The binder covers a patch of the Devosia head-tail adaptor protein where a strand of small side chains lies among loops and several positively charged arginines. It is a 92-residue minibinder that lays its second and fourth helices against this surface.

Target sequence: MAESFRRAGGLRERLHFQQRGDGDDGMGGPGMPGAGEFETVFTAAAGMKPRTGGEGVDAARLGGTQPFVVTVRNTTNTREITVAWQLVDARNEARIFAVVSPPADPDGKNQWLEFLATEGAPS

Starting binder: SRERFEAIYGIAKAITKLHIELYNKDPKKEGLDDTVNQILLGLLEVKERFGVSAKEMVEALRKLLEESKDEKARKALKDLIEEFEAIEEEEQ

Computed backbone of the complex, before any changes:
Amino acid sequence: MAESFRRAGGLRERLHFQQRGDGDDGMGGPGMPGAGEFETVFTAAAGMKPRTGGEGVDAARLGGTQPFVVTVRNTTNTREITVAWQLVDARNEARIFAVVSPPADPDGKNQWLEFLATEGAPS
Amino acid sequence: SRERFEAIYGIAKAITKLHIELYNKDPKKEGLDDTVNQILLGLLEVKERFGVSAKEMVEALRKLLEESKDEKARKALKDLIEEFEAIEEEEQ
Repeated sequence: MAESFRRAGGLRERLHFQQRGDGDDGMGGPGMPGAGEFETVFTAAAGMKPRTGGEGVDAARLGGTQPFVVTVRNTTNTREITVAWQLVDARNEARIFAVVSPPADPDGKNQWLEFLATEGAPS
Repeated sequence: SRERFEAIYGIAKAITKLHIELYNKDPKKEGLDDTVNQILLGLLEVKERFGVSAKEMVEALRKLLEESKDEKARKALKDLIEEFEAIEEEEQ
């Protein structure tokens, strides 16, 4: 493993995991892939820990983004997450996070996936 | 109170039992970890809607674990207890 596994804490967040749909062709049929709005693919419990420490992380915060380490259970659904996806807090839909790294299995035991996500600009 | 605990326990039992029974009927459809995620989502909603503490949830799940004989249910409950114990630490 490139880094030691560090669980993001309890999986207390409820997140909608979203990818862009095909959009609407104006005729009720599917449009172009990726042209639509974000649509929820699944909802899952997640741990979220803000990344803190280090001057690089502090500089990103001054630029208006808040990076998080996100942990989810490794399931059929969560293995499909990609950097094209977005997360929305199910309890506060104004909290929107962009996936910025592909999920990785941090300890090789097929229990968890970890990835990075950011809240805020530069969206 | 005892009445509050019995209500929390009853709801946790119902949610857990439903999903484990569905898993046991067709275990090839999804993994047990998918089932644990579904139970966890339900229990988090109960926690929020009824103001249940993580400690209260752990106590209810431990009682359910003590009463459960199904190996898959027991594994799921151990995972769920571990998750709410982590949440409990964050609440304190």

All structures and effects described here come from computer predictions, not measurements. Each mutant makes one substitution in the best design so far and is compared with it.

D79E leaves predicted affinity about the same. On helix 4, aspartate and the longer glutamate both form a salt bridge with the target's R73, so either reach appears adequate. The starting design stays.

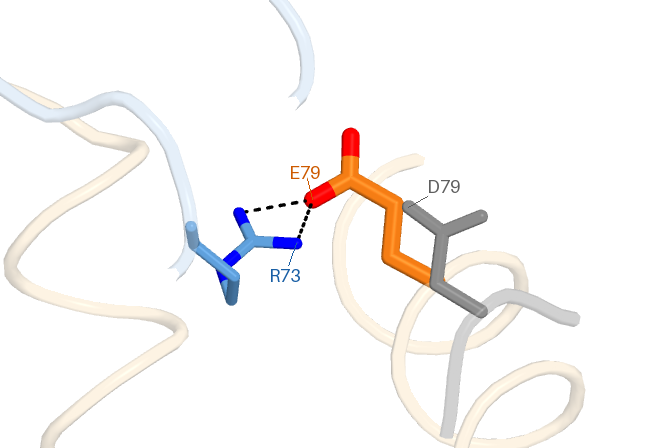
D79E, with the old side chain in gray, the new one in orange and the target's R73 in blue. Here and below, any dashes link polar atoms that lie close in one sampled model; the text follows the consensus of the predictions, so the two can differ.

With L41E, predicted affinity decreases. The helix 2 leucine rests on the target's T43, A44 and A45, and the mutant cannot be placed reliably. A charge is probably costly to bury against this largely nonpolar strand.

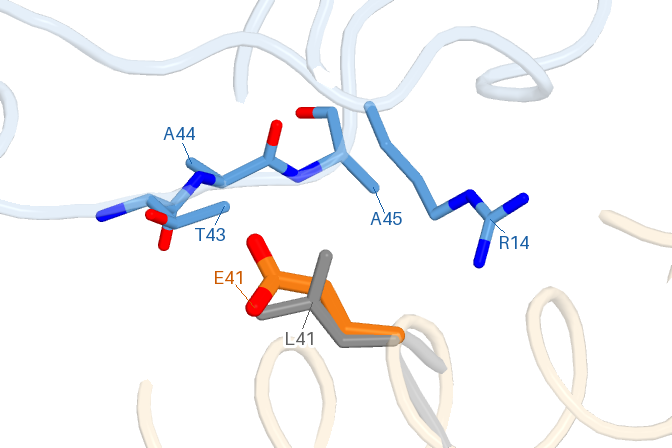
L41E laid onto the earlier design's pose, beside target R14, T43, A44 and A45.

L41K also brings a predicted loss, again with an uncertain binding position. Since both charges fare poorly, the strand seems to prefer a hydrophobic partner.

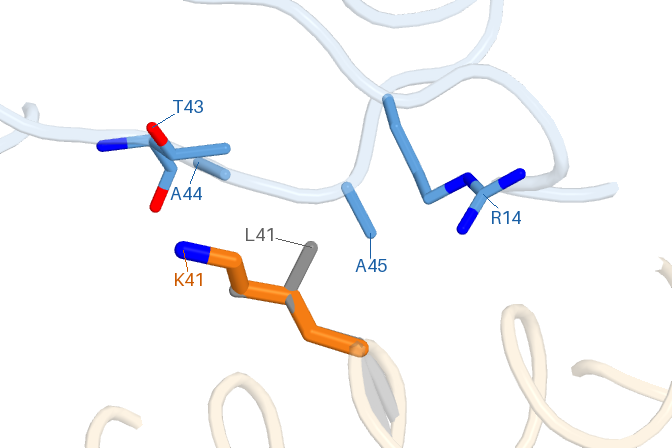
L41K laid onto the earlier design's pose, near target R14, T43, A44 and A45.

A86H makes little difference to predicted affinity and is not kept. Alanine and histidine alike only graze the target's G10, suggesting that this helix 4 position is peripheral.

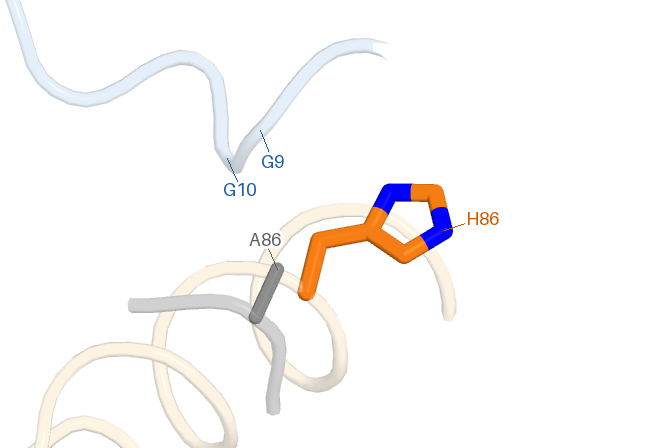
A86H beside target G9 and G10.

L41F causes a large predicted loss. Phenylalanine is hydrophobic, yet no dependable arrangement replaces leucine's fit against target T43, A44 and A45. Alongside the charged mutants, this suggests that the site selects for shape as well as nonpolar character.

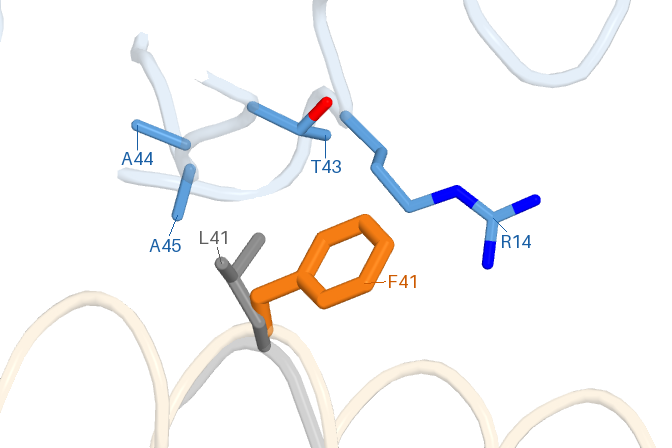
L41F with target R14, T43, A44 and A45.

Predicted affinity holds steady with L44W. The helix 2 leucine lies against the target's R12; tryptophan keeps that contact, touches target L11 and hydrogen-bonds to its backbone. Meanwhile, the binder's E90 loses its hydrogen bond to target G10, perhaps offsetting the additions. Leucine stays.

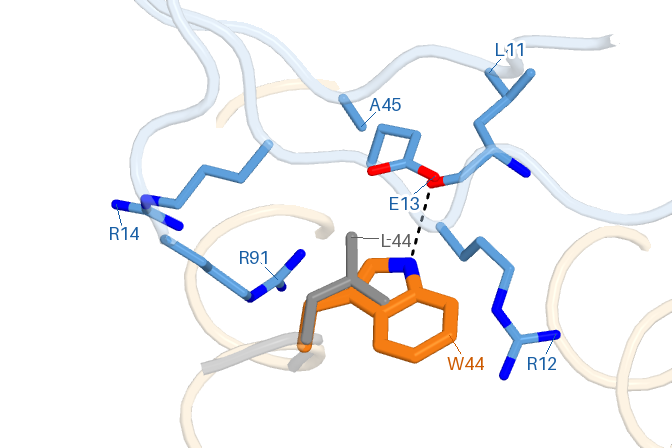
L44W among target L11, R12, R14 and their neighbors.

E83D produces a large predicted gain. On helix 4, glutamate forms a salt bridge with the target's R7, leans on target L11 and hydrogen-bonds to its backbone. Aspartate, one carbon shorter, gives up L11 and pairs with both R7 and R73 of the target. Placing one acid between two arginines plausibly outweighs the contacts lost elsewhere, including binder D79's own bridge to R73. This mutant becomes the best design so far.

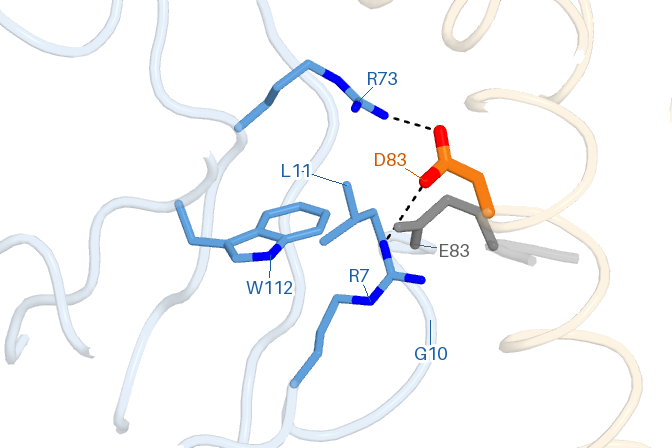
E83D with target R7, L11, R73 and nearby residues.

D83T sharply decreases predicted affinity. Neutral threonine loses both salt bridges and only brushes the target's R73 and W112, while contacts along helix 2 rearrange. A short side chain apparently needs the negative charge too, and D83 is retained.

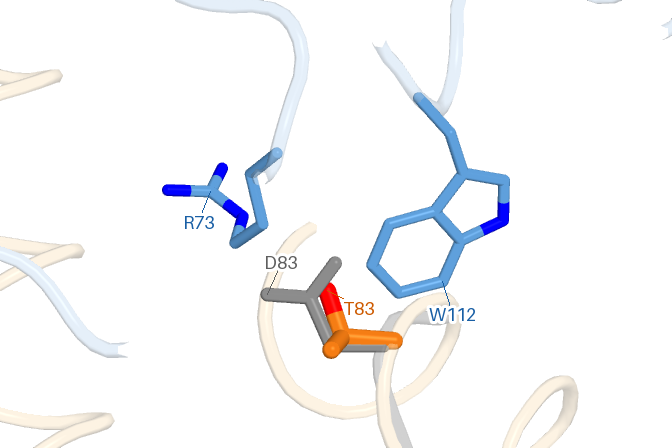
D83T near target R73 and W112, with the old binder laid onto the new pose.

V36I has no appreciable effect on predicted affinity. The helix 2 valine sits against the target's R73, whereas isoleucine makes only glancing contact. Close packing here may matter little, and valine remains.

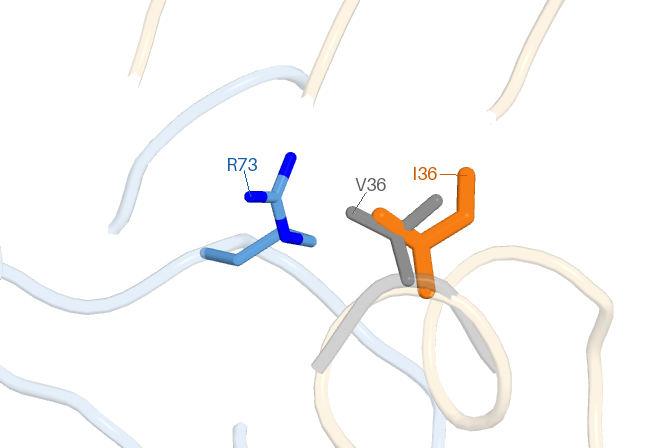
V36I beside target R73.

For I87W, the predicted loss is large. In the best design so far, this helix 4 isoleucine nestles against the target's G10 and R12. Tryptophan contacts target L11 and R12 instead, and the binder's L40 loses its hold on target L11 and A45. The bulky ring may shift the binder at the expense of packing elsewhere.

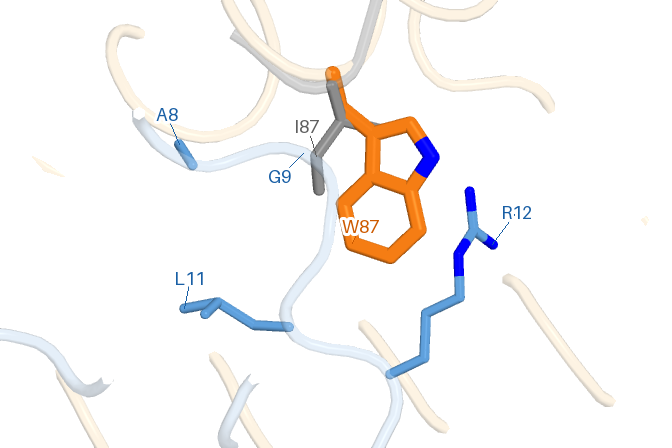
I87W near target A8, G9, L11 and R12, with the old binder laid onto the new pose.

Predicted affinity falls steeply with N37Y. The helix 2 asparagine touches and hydrogen-bonds to the target's R73, while the mutant has no well-defined placement. Tyrosine may simply be too large for this spot.

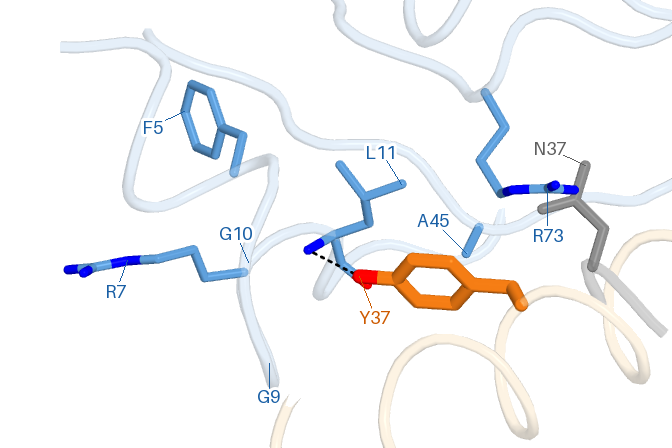
N37Y among target R7, L11, A45, R73 and their neighbors.

E90M leads to a large predicted loss. Glutamate ties the end of helix 4 to a target loop, touching G9, hydrogen-bonding to the G10 backbone and forming a salt bridge with R12. The mutant's position is uncertain, but methionine's lack of a carboxylate is a likely cause.

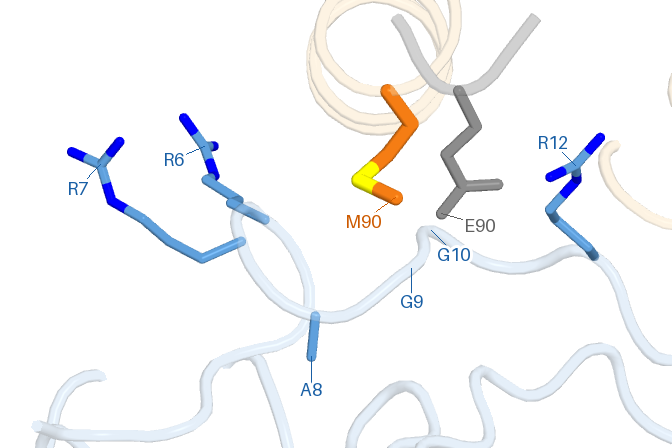
E90M beside the target loop containing G9, G10 and R12.

D33Y greatly decreases predicted affinity. The helix 2 aspartate fits against the target's R73 and T75, and tyrosine yields no trustworthy complex. Added bulk or lost charge near the arginine could be responsible; this mutant cannot separate them.

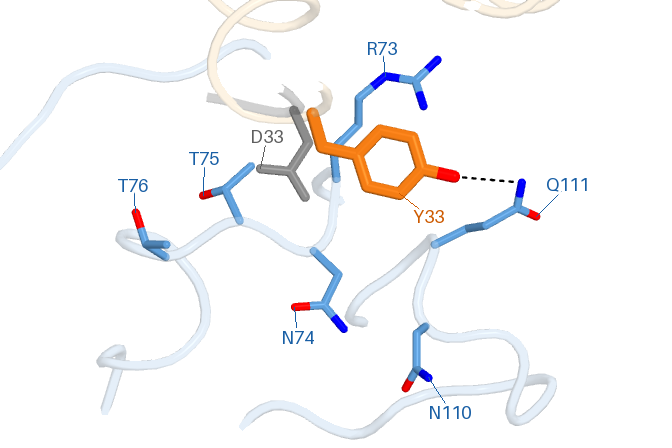
D33Y with target R73, N74, T75 and nearby residues.

E90R gives a large predicted loss. Arginine still touches the target's G9, but it drops the hydrogen bond to G10 and puts a positive charge beside target R12. The binder's L40 also loses its packing. Together with E90M, this points to a need for an acid here.

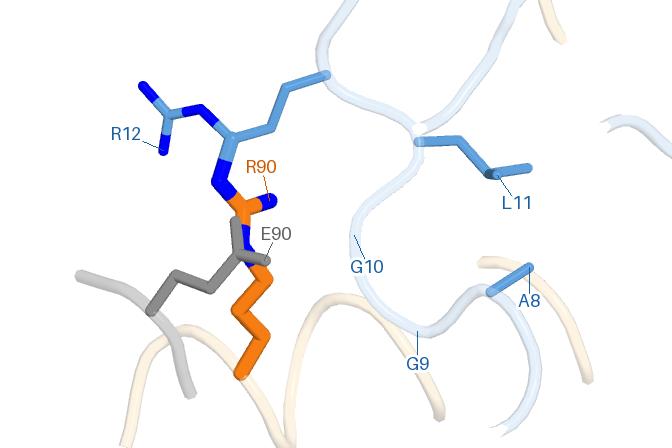
E90R beside target residues A8 through R12.

With L40I, predicted affinity decreases sharply. The helix 2 leucine spans the target's L11 and A45, whereas isoleucine reaches only A45, and new hydrogen bonds elsewhere do not compensate. The two side chains have identical atoms, so the position of the branch probably matters. Isoleucine also tends to suit helices less well.

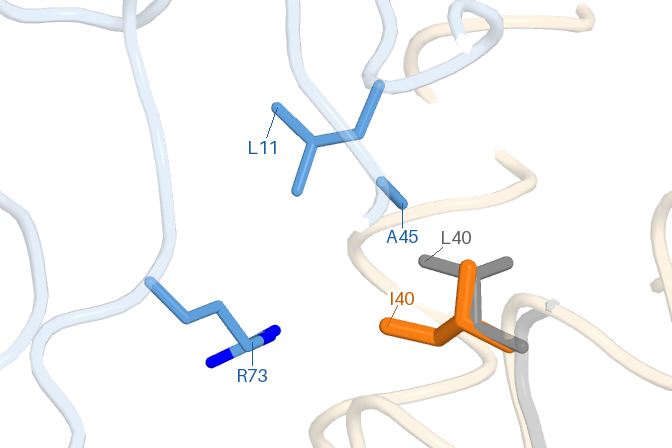
L40I with target L11, A45 and R73.

L44W, now made in the design carrying D83, brings a large predicted loss. Leucine here contacts the target's R14, and the tryptophan mutant cannot be positioned with confidence. The same substitution is neutral alongside E83, so D83 may seat the binder in a way that leaves less room for the ring. Tolerance in one design need not transfer to another.

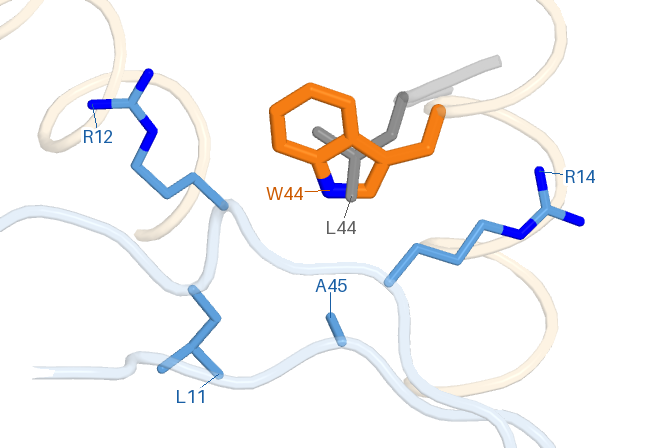
L44W with target L11, R12, R14 and A45.

D34T lowers predicted affinity by a wide margin. The helix 2 aspartate rests against the target's T75 and hydrogen-bonds to it. Threonine can form hydrogen bonds too, but no reliable arrangement emerges, perhaps because it lacks the charge or branches too close to the backbone.

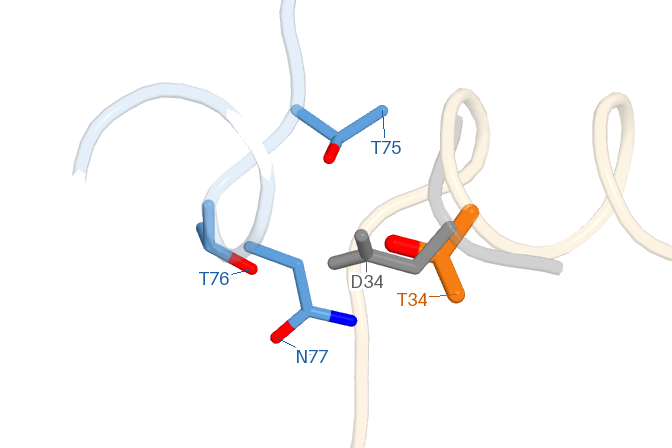
D34T beside target T75, T76 and N77.

A large predicted loss follows E48W. The helix 2 glutamate forms salt bridges with the target's R14 and R91. Tryptophan can form neither, which probably explains why the mutant finds no convincing position.

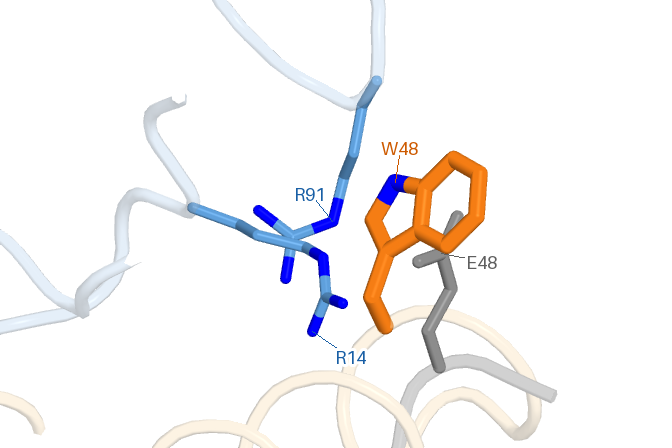
E48W with target R14 and R91.

D34E greatly increases predicted affinity. The longer glutamate gives up aspartate's hydrogen bond and only skims the target's T75 and N77, so its own contacts do not explain the result. Elsewhere, the binder's N37 gains hydrogen bonds to the backbone of target T43 and A45, and binder L44 regains contact with target R12, although binder D33 leaves T75. Keeping the charge while loosening the local contact may let helix 2 settle better along the strand. The substitution is kept.

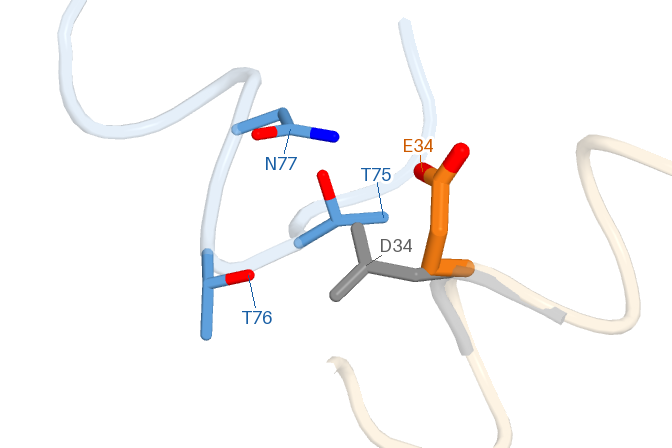
D34E beside target T75, T76 and N77.

The best design overall carries D34E/E83D, with a confidently modelled interface and a large predicted gain in affinity over the start.

Final binder: SRERFEAIYGIAKAITKLHIELYNKDPKKEGLDETVNQILLGLLEVKERFGVSAKEMVEALRKLLEESKDEKARKALKDLIEDFEAIEEEEQ

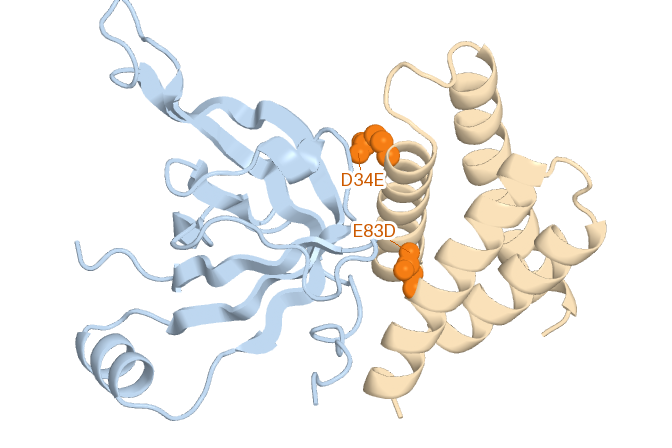
The final complex, with the target in pale blue, the binder in pale orange and the D34E/E83D side chains as orange spheres.

Against this target, the predictions favor a closely fitted hydrophobic center surrounded by acids that meet the arginines. Binder E48 pairs with target R14 and R91, binder E90 with target R12, and binder D83 with target R7 and R73. Length matters alongside charge: the shorter aspartate is favored at binder position 83, and the longer glutamate at 34, where the benefit may be indirect.

In the center, the predictions favor aliphatic side chains: binder L40 over target L11 and A45, L41 over the target's T43 to A45 strand, and L44 and I87 against target R12. Small polar residues complete the fit, with binder N37 bonding to the strand's backbone and D33 lying against target R73. Binder positions 36, 79 and 86 tolerate the one substitution tried at each. The changes to avoid are removing the acids at 34, 48, 83 or 90, placing a charge at 41, moving the branch at 40, and introducing aromatic bulk at 33, 37, 41, 48 or 87, or at 44 once D83 is present.